# Mutating a nanobody against FdxN element excision controlling factor protein

The target is FdxN element excision controlling factor protein from Cyanobacteriota.

Target sequence: MDKLNLYRELIQKLLTARAKLRSKSDPVESQTIFDTTKDHYQLVHVGWKDSSTRIYGCVLHIDIKDGKIWVQHDGTEDAIADQLVSEGVPKQDIVIAYHAPHVRQYTEFAVG

Starting nanobody, numbered sequentially along the chain: QVKLEESGGGLVQAGGSLRLSCAASGSTDSISVMGWFRQAPGKEREFVADIWLKLGLPYYADSVKGRFTIYRDNYKNTVYLQMNSLKPEDTAVYYCNAVSLRLGEDYWGQGTQVTVSS

Predicted starting complex, target first:
């Protein structure tokens, strides 16, 4: 199995599973937005929490770029990078892209 | 080192069912994904299904969705492919594959023949 195709599988399944964590009665929708051609993957919350509170925002944004998984945004309490590692993805194949480039060198994750 | 042994292939009429098994032995702790590929005569090897072992997350080729089911038993050393509603175009040698992303290695079984007659 091609490594990049396995990464595409894993990212889509993880974001889909996270979208399903919301209760069916929750008025705010979780939407997955996948571009498997250019390797952009998002989870977005959208809706009205109540009669006056608008919810719209990216929860997770992951790219595949230069043979690696780039975590562009993670607004969750359970870091998606740790979940990727737990599934067997080597830390050197993961870029924590929401950290400034000069601080990435102080982790076991990839700098770019 | 990981060794993979397939079983369960055979001859079946169209519309029938078969269950393939793949038993993994050796240093299996680092395996991330196990799955199945198939190769018909004169064609390239093509993906059929796989399962991410820790999460139990299956993935299927479009050509087999709804007809095939991949799952792992409680012993975690054996993966199964339940093949229902078989068609003549499913005729191929089916190969088990295991991938260690951490080690950058993948392993292949020797294959088991599935033949679907019309």

All structures and binding effects described here are computed predictions, not laboratory measurements.

## Step 1: Y59R

What does Y59R, in the binder's CDR2 loop, do?

Result: Predicted binding is far weaker, so the starting sequence remains the working design. Y59 rests against target E9 and K13, whereas the mutant cannot be placed reliably. Arginine might complement the glutamate, but repulsion from the lysine may outweigh that.

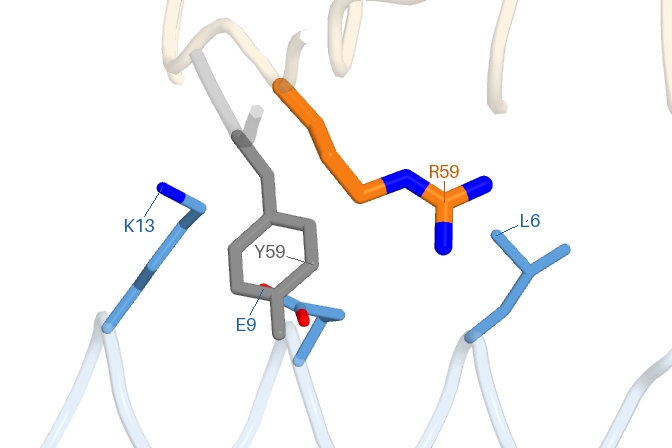
Y59R beside target L6, E9 and K13, with the old side chain gray, the new one orange and target residues blue. Each close-up shows one of several predicted models, with close polar atoms joined by dashes; some don't hold up in repeat predictions, and the text doesn't count them.

## Step 2: L55P+D106K

How does L55P+D106K, spanning CDR2 and CDR3, fare?

Result: It ranks far worse and is dropped. L55 originally contacts target E87, and D106 grazes target M1. No dependable complex emerges to show whether proline's rigidity or the charge reversal is responsible.

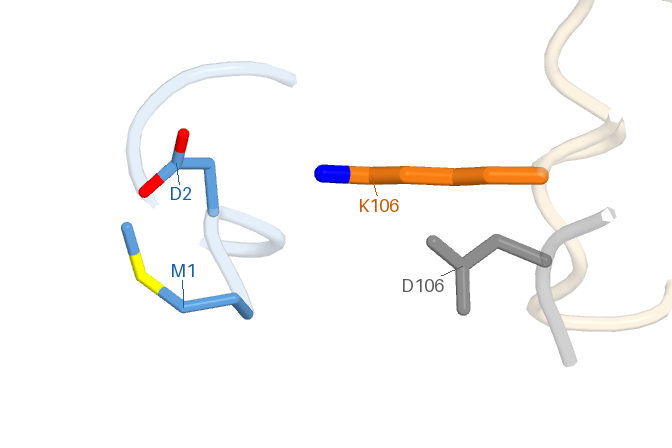
D106K near target M1 and D2.

## Step 3: L57D

What happens when L57D puts an acid in CDR2?

Result: Predicted affinity rises sharply, and L57D enters the working design. Leucine merely lies against target K13; aspartate keeps that contact and adds a salt bridge. Binder W52 also gains contact with this lysine, whose charged tip probably prefers a polar neighbor to a hydrophobic one.

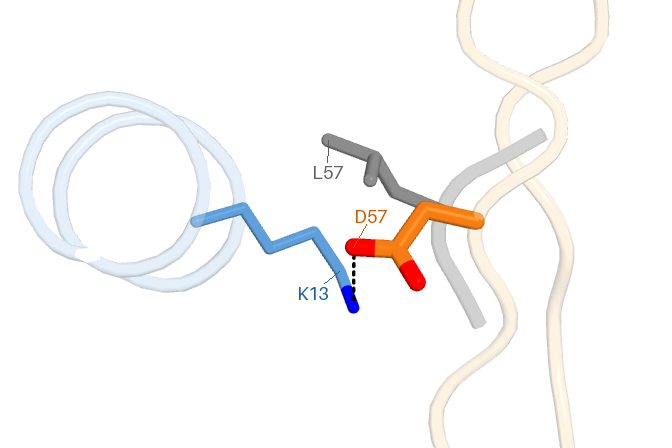
L57D beside target K13.

## Step 4: Y59E+D106S

Y59E+D106S adds an acid to CDR2 and removes one from CDR3. What follows?

Result: The pair outperforms the working design in silico, and both mutations are kept. E59 forms a salt bridge with target K13 while still touching the like-charged target E9. S106 loses aspartate's hydrogen bond to the target M1 backbone. The new bridge plausibly outweighs these costs, though neither mutation is tested alone.

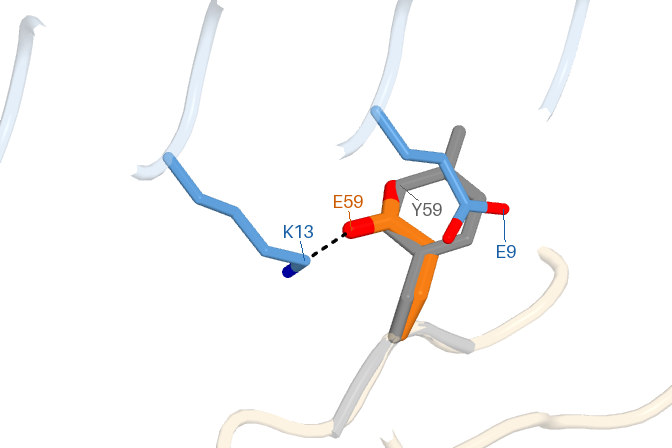
Y59E with target E9 and K13.

## Step 5: S32L

How does S32L in CDR1 affect the design?

Result: Predicted affinity falls steeply, so serine stays. S32 only brushes target E87 and G88, yet leucine leaves the nanobody without a reliable placement. Those faint contacts explain little; a small polar residue may support the loop's shape.

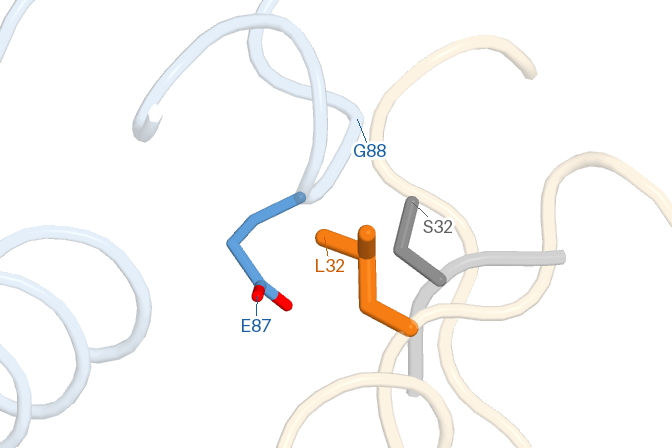
S32L near target E87 and G88.

## Step 6: D50W

What comes of the aromatic substitution D50W in CDR2?

Result: It ranks far worse and is discarded. Tryptophan removes a negative charge near target E9 and reaches target L6, but binder N97 loses its hydrogen bond to the target M1 backbone. The large ring may displace neighboring parts of the interface.

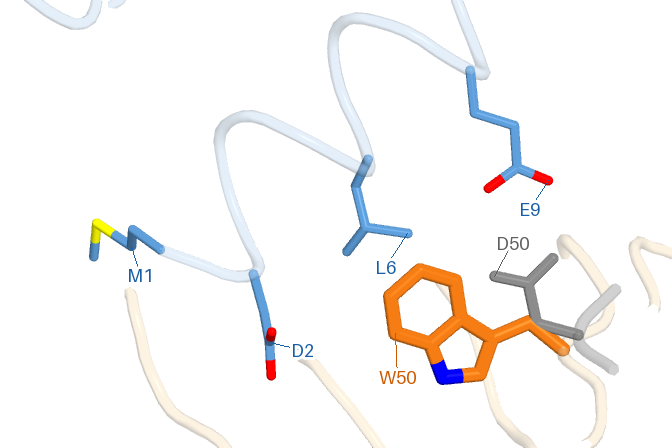
D50W among target M1, D2, L6 and E9.

## Step 7: V33I

Does the extra carbon of V33I in CDR1 matter?

Result: Predicted binding is weaker, and valine is retained. Either side chain meets target L6, but with isoleucine the bond from binder N97 to target M1 disappears. Valine may already fill the available space.

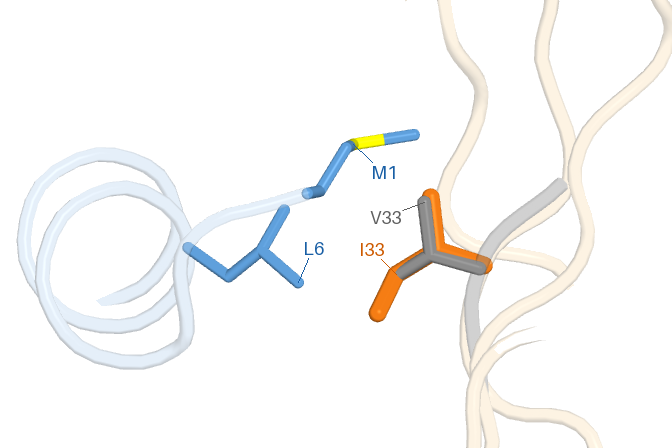
V33I beside target M1 and L6.

## Step 8: D57I+E59Y

What if D57I+E59Y replaces two CDR2 acids with uncharged residues?

Result: The pair underperforms heavily in silico, so both acids stay. I57 still touches target K13, and Y59 lies against target E9 and K13, but both salt bridges vanish. Packing alone appears a poor substitute for polar partners around this lysine.

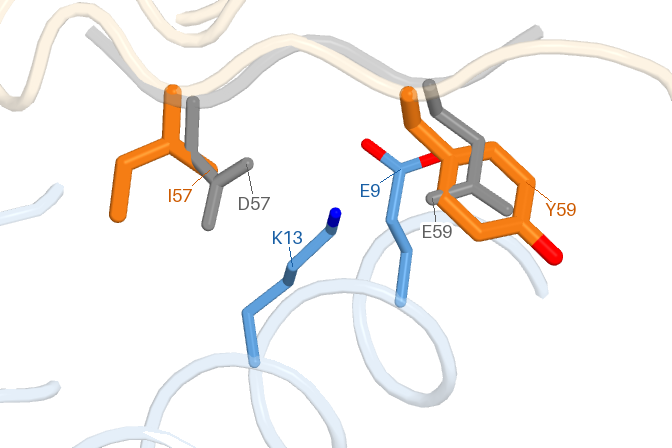
D57I+E59Y with target E9 and K13.

## Step 9: L55I+P58A

Where does L55I+P58A, also in CDR2, rank?

Result: It ranks worse and is set aside. L55 nestles against target K13, L14 and E87, whereas isoleucine only skims target L10 and E87. A58 preserves the backbone hydrogen bond to target K13. Poorer packing could explain the decline, as could losing proline's rigidity.

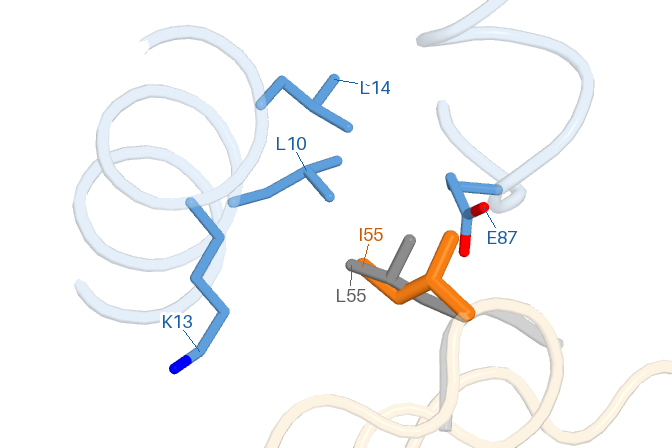
L55I among target L10, K13, L14 and E87.

## Step 10: W52Y+L55Y

What do two CDR2 tyrosines, W52Y+L55Y, do?

Result: Predicted binding is much weaker, and neither is kept. W52 covers target L6, L10 and K13 and hydrogen-bonds to target E9, while L55 covers the adjoining patch. With both replaced, the modelled complex is too uncertain to interpret.

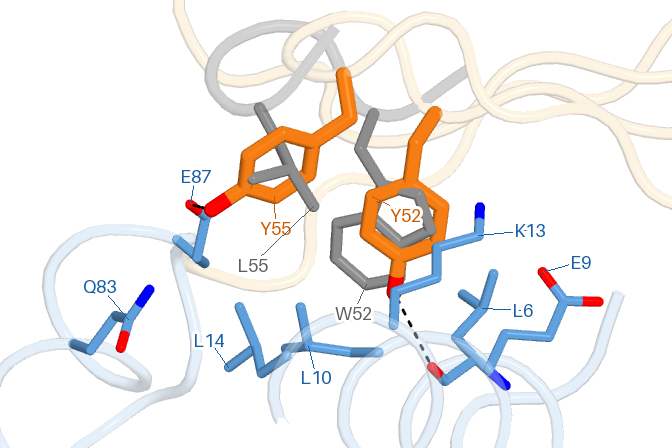
W52Y+L55Y with target L6, E9, L10, K13, L14, Q83 and E87.

## Step 11: V99L+S106P

How does the CDR3 pair V99L+S106P compare?

Result: It ranks far worse and is rejected. L99 still meets target L6, while P106 gives up a faint contact with target M1. Binder L101 gains target K3 and V89, but binder K54 leaves target E87, and binder N97 and R102 lose their hydrogen bonds to the target backbone. Either mutation might be reshaping the loop.

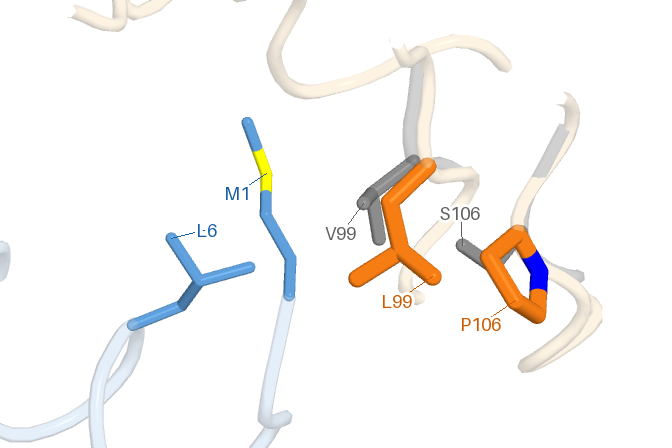
V99L+S106P near target M1 and L6.

## Step 12: R102Y

What is the effect of R102Y in CDR3?

Result: Predicted affinity is essentially unchanged, and R102 stays. Both residues hydrogen-bond to target G88 backbone to backbone, which probably makes the side chain less important.

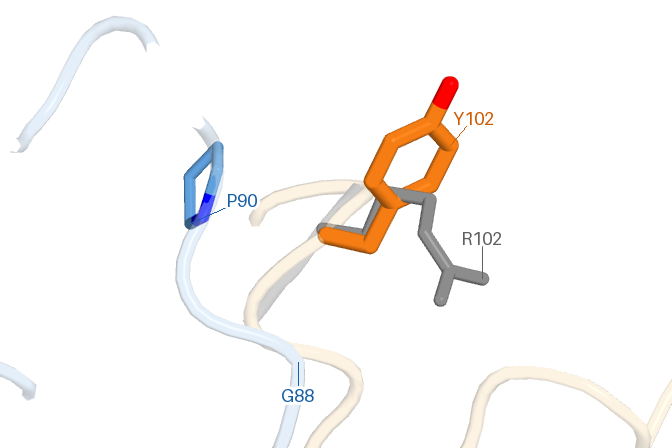
R102Y beside target G88 and P90.

## Step 13: K54R

K54R exchanges one positive CDR2 residue for another. How does it fare?

Result: It ranks about level, so K54 remains. Lysine hydrogen-bonds to the target S86 backbone and touches target E87. Arginine touches both and replaces that bond with a salt bridge to E87, apparently an even trade.

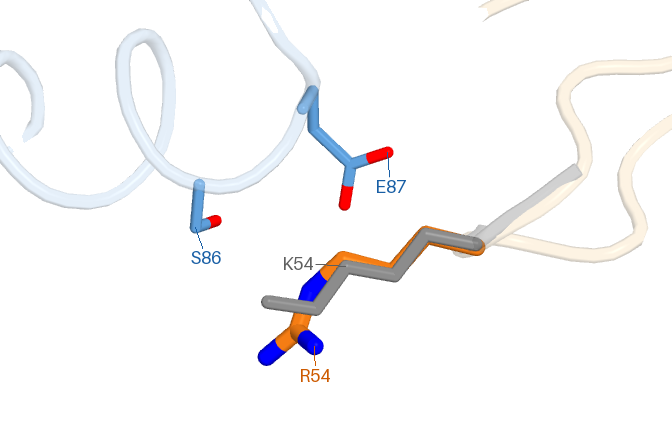
K54R with target S86 and E87.

## Step 14: S32I+K54Q

What happens with S32I+K54Q, across CDR1 and CDR2?

Result: Predicted affinity falls sharply, and the pair is dropped. The original residues sit by target S86, E87 and G88; the mutant finds no convincing binding position. This resembles S32L, although losing the charge of K54 may also contribute.

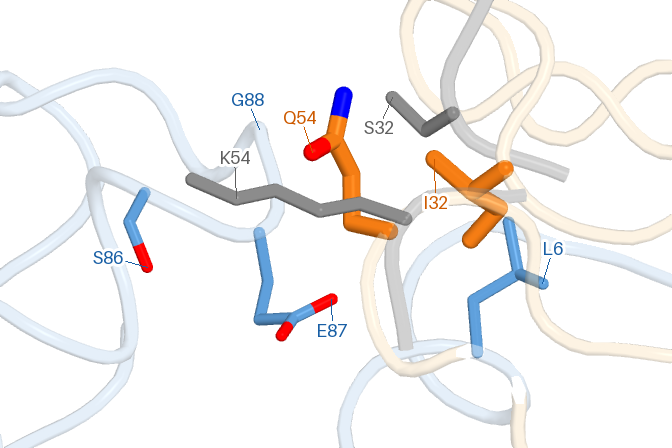
S32I+K54Q near target L6, S86, E87 and G88.

## Step 15: W52Y

What does W52Y do by itself?

Result: It underperforms in silico, so tryptophan stays. Tyrosine retains contact with target L6 and L10 and hydrogen-bonds to the L6 backbone, but loses the bond to target E9 and the contact with target K13. The larger indole ring seems better able to span this helix face.

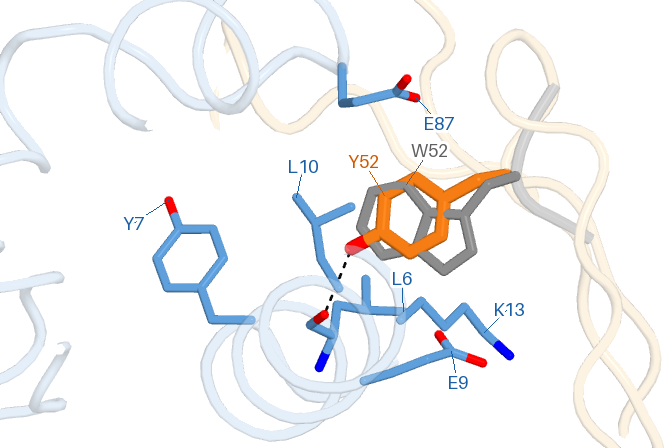
W52Y among target L6, Y7, E9, L10, K13 and E87.

## Step 16: S32G+K54R

How does the design respond to S32G+K54R?

Result: Predicted binding is far weaker, and neither mutation is adopted. G32 grazes target E87, and R54 bonds to the backbone of target S86 and E87. Elsewhere, binder V33, F37 and P58 lose their respective contacts with target L6, M1 and K13. Since K54R alone is neutral, glycine is the likelier cause, perhaps by loosening CDR1.

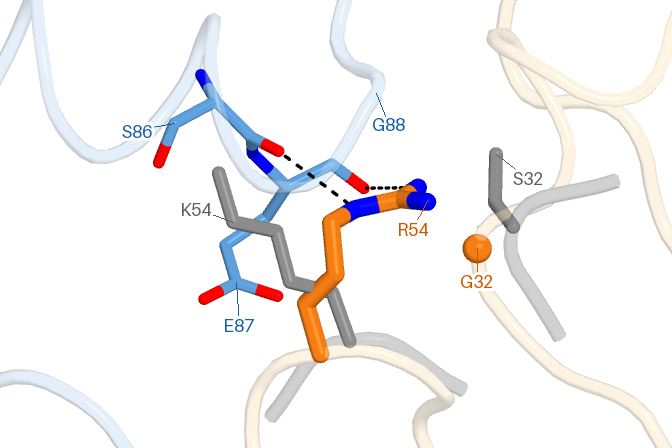
S32G+K54R beside target S86, E87 and G88.

## Step 17: D57S

What if D57S gives CDR2 a hydroxyl in place of an acid?

Result: The design ranks about the same, and D57 is retained. Serine still touches target K13, with a hydrogen bond replacing the salt bridge, while binder N97 loses its bond to target M1. This suggests that a small polar partner suffices here, at least with binder E59 present.

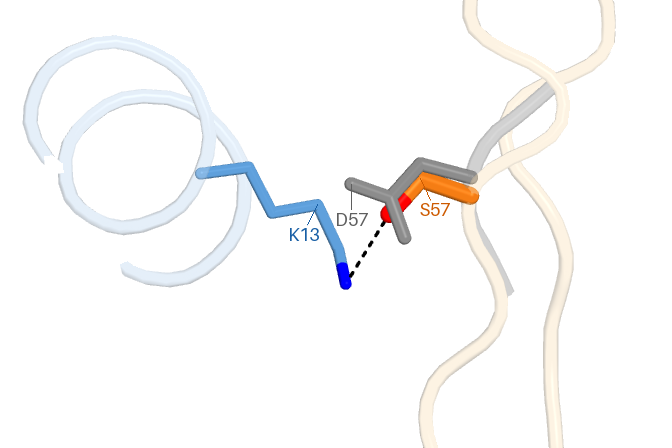
D57S beside target K13.

## The final design and what the target favors

The best design is that of step 4, L57D+Y59E+D106S. It ranks far better than the start, and its interface is predicted with confidence.

Final sequence: QVKLEESGGGLVQAGGSLRLSCAASGSTDSISVMGWFRQAPGKEREFVADIWLKLGDPEYADSVKGRFTIYRDNYKNTVYLQMNSLKPEDTAVYYCNAVSLRLGESYWGQGTQVTVSS

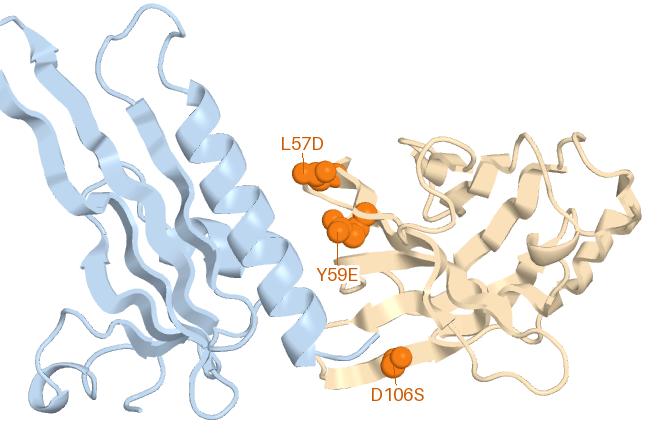
The final complex, with the target pale blue, the binder pale orange and the side chains changed from the start as orange spheres.

The predictions favor polar partners around target K13: aspartate or serine at binder position 57, and probably glutamate at 59. Along the same target helix, they favor binder W52 across L6, E9, L10 and K13, and a compact V33 against L6. Binder L55 and V99 add hydrophobic packing, though their replacements are tested only in pairs.

Around this core, binder F37, F47 and N97 hold target M1, and binder L101 meets target Y7 and G88. Binder position 54 accepts lysine or arginine, and 102, which bonds through its backbone, accepts arginine or tyrosine.

The predictions disfavor arginine at binder position 59, hydrophobic residues at 57, extra bulk at 33 or 50, a smaller ring at 52, and replacing S32, however little it touches the target.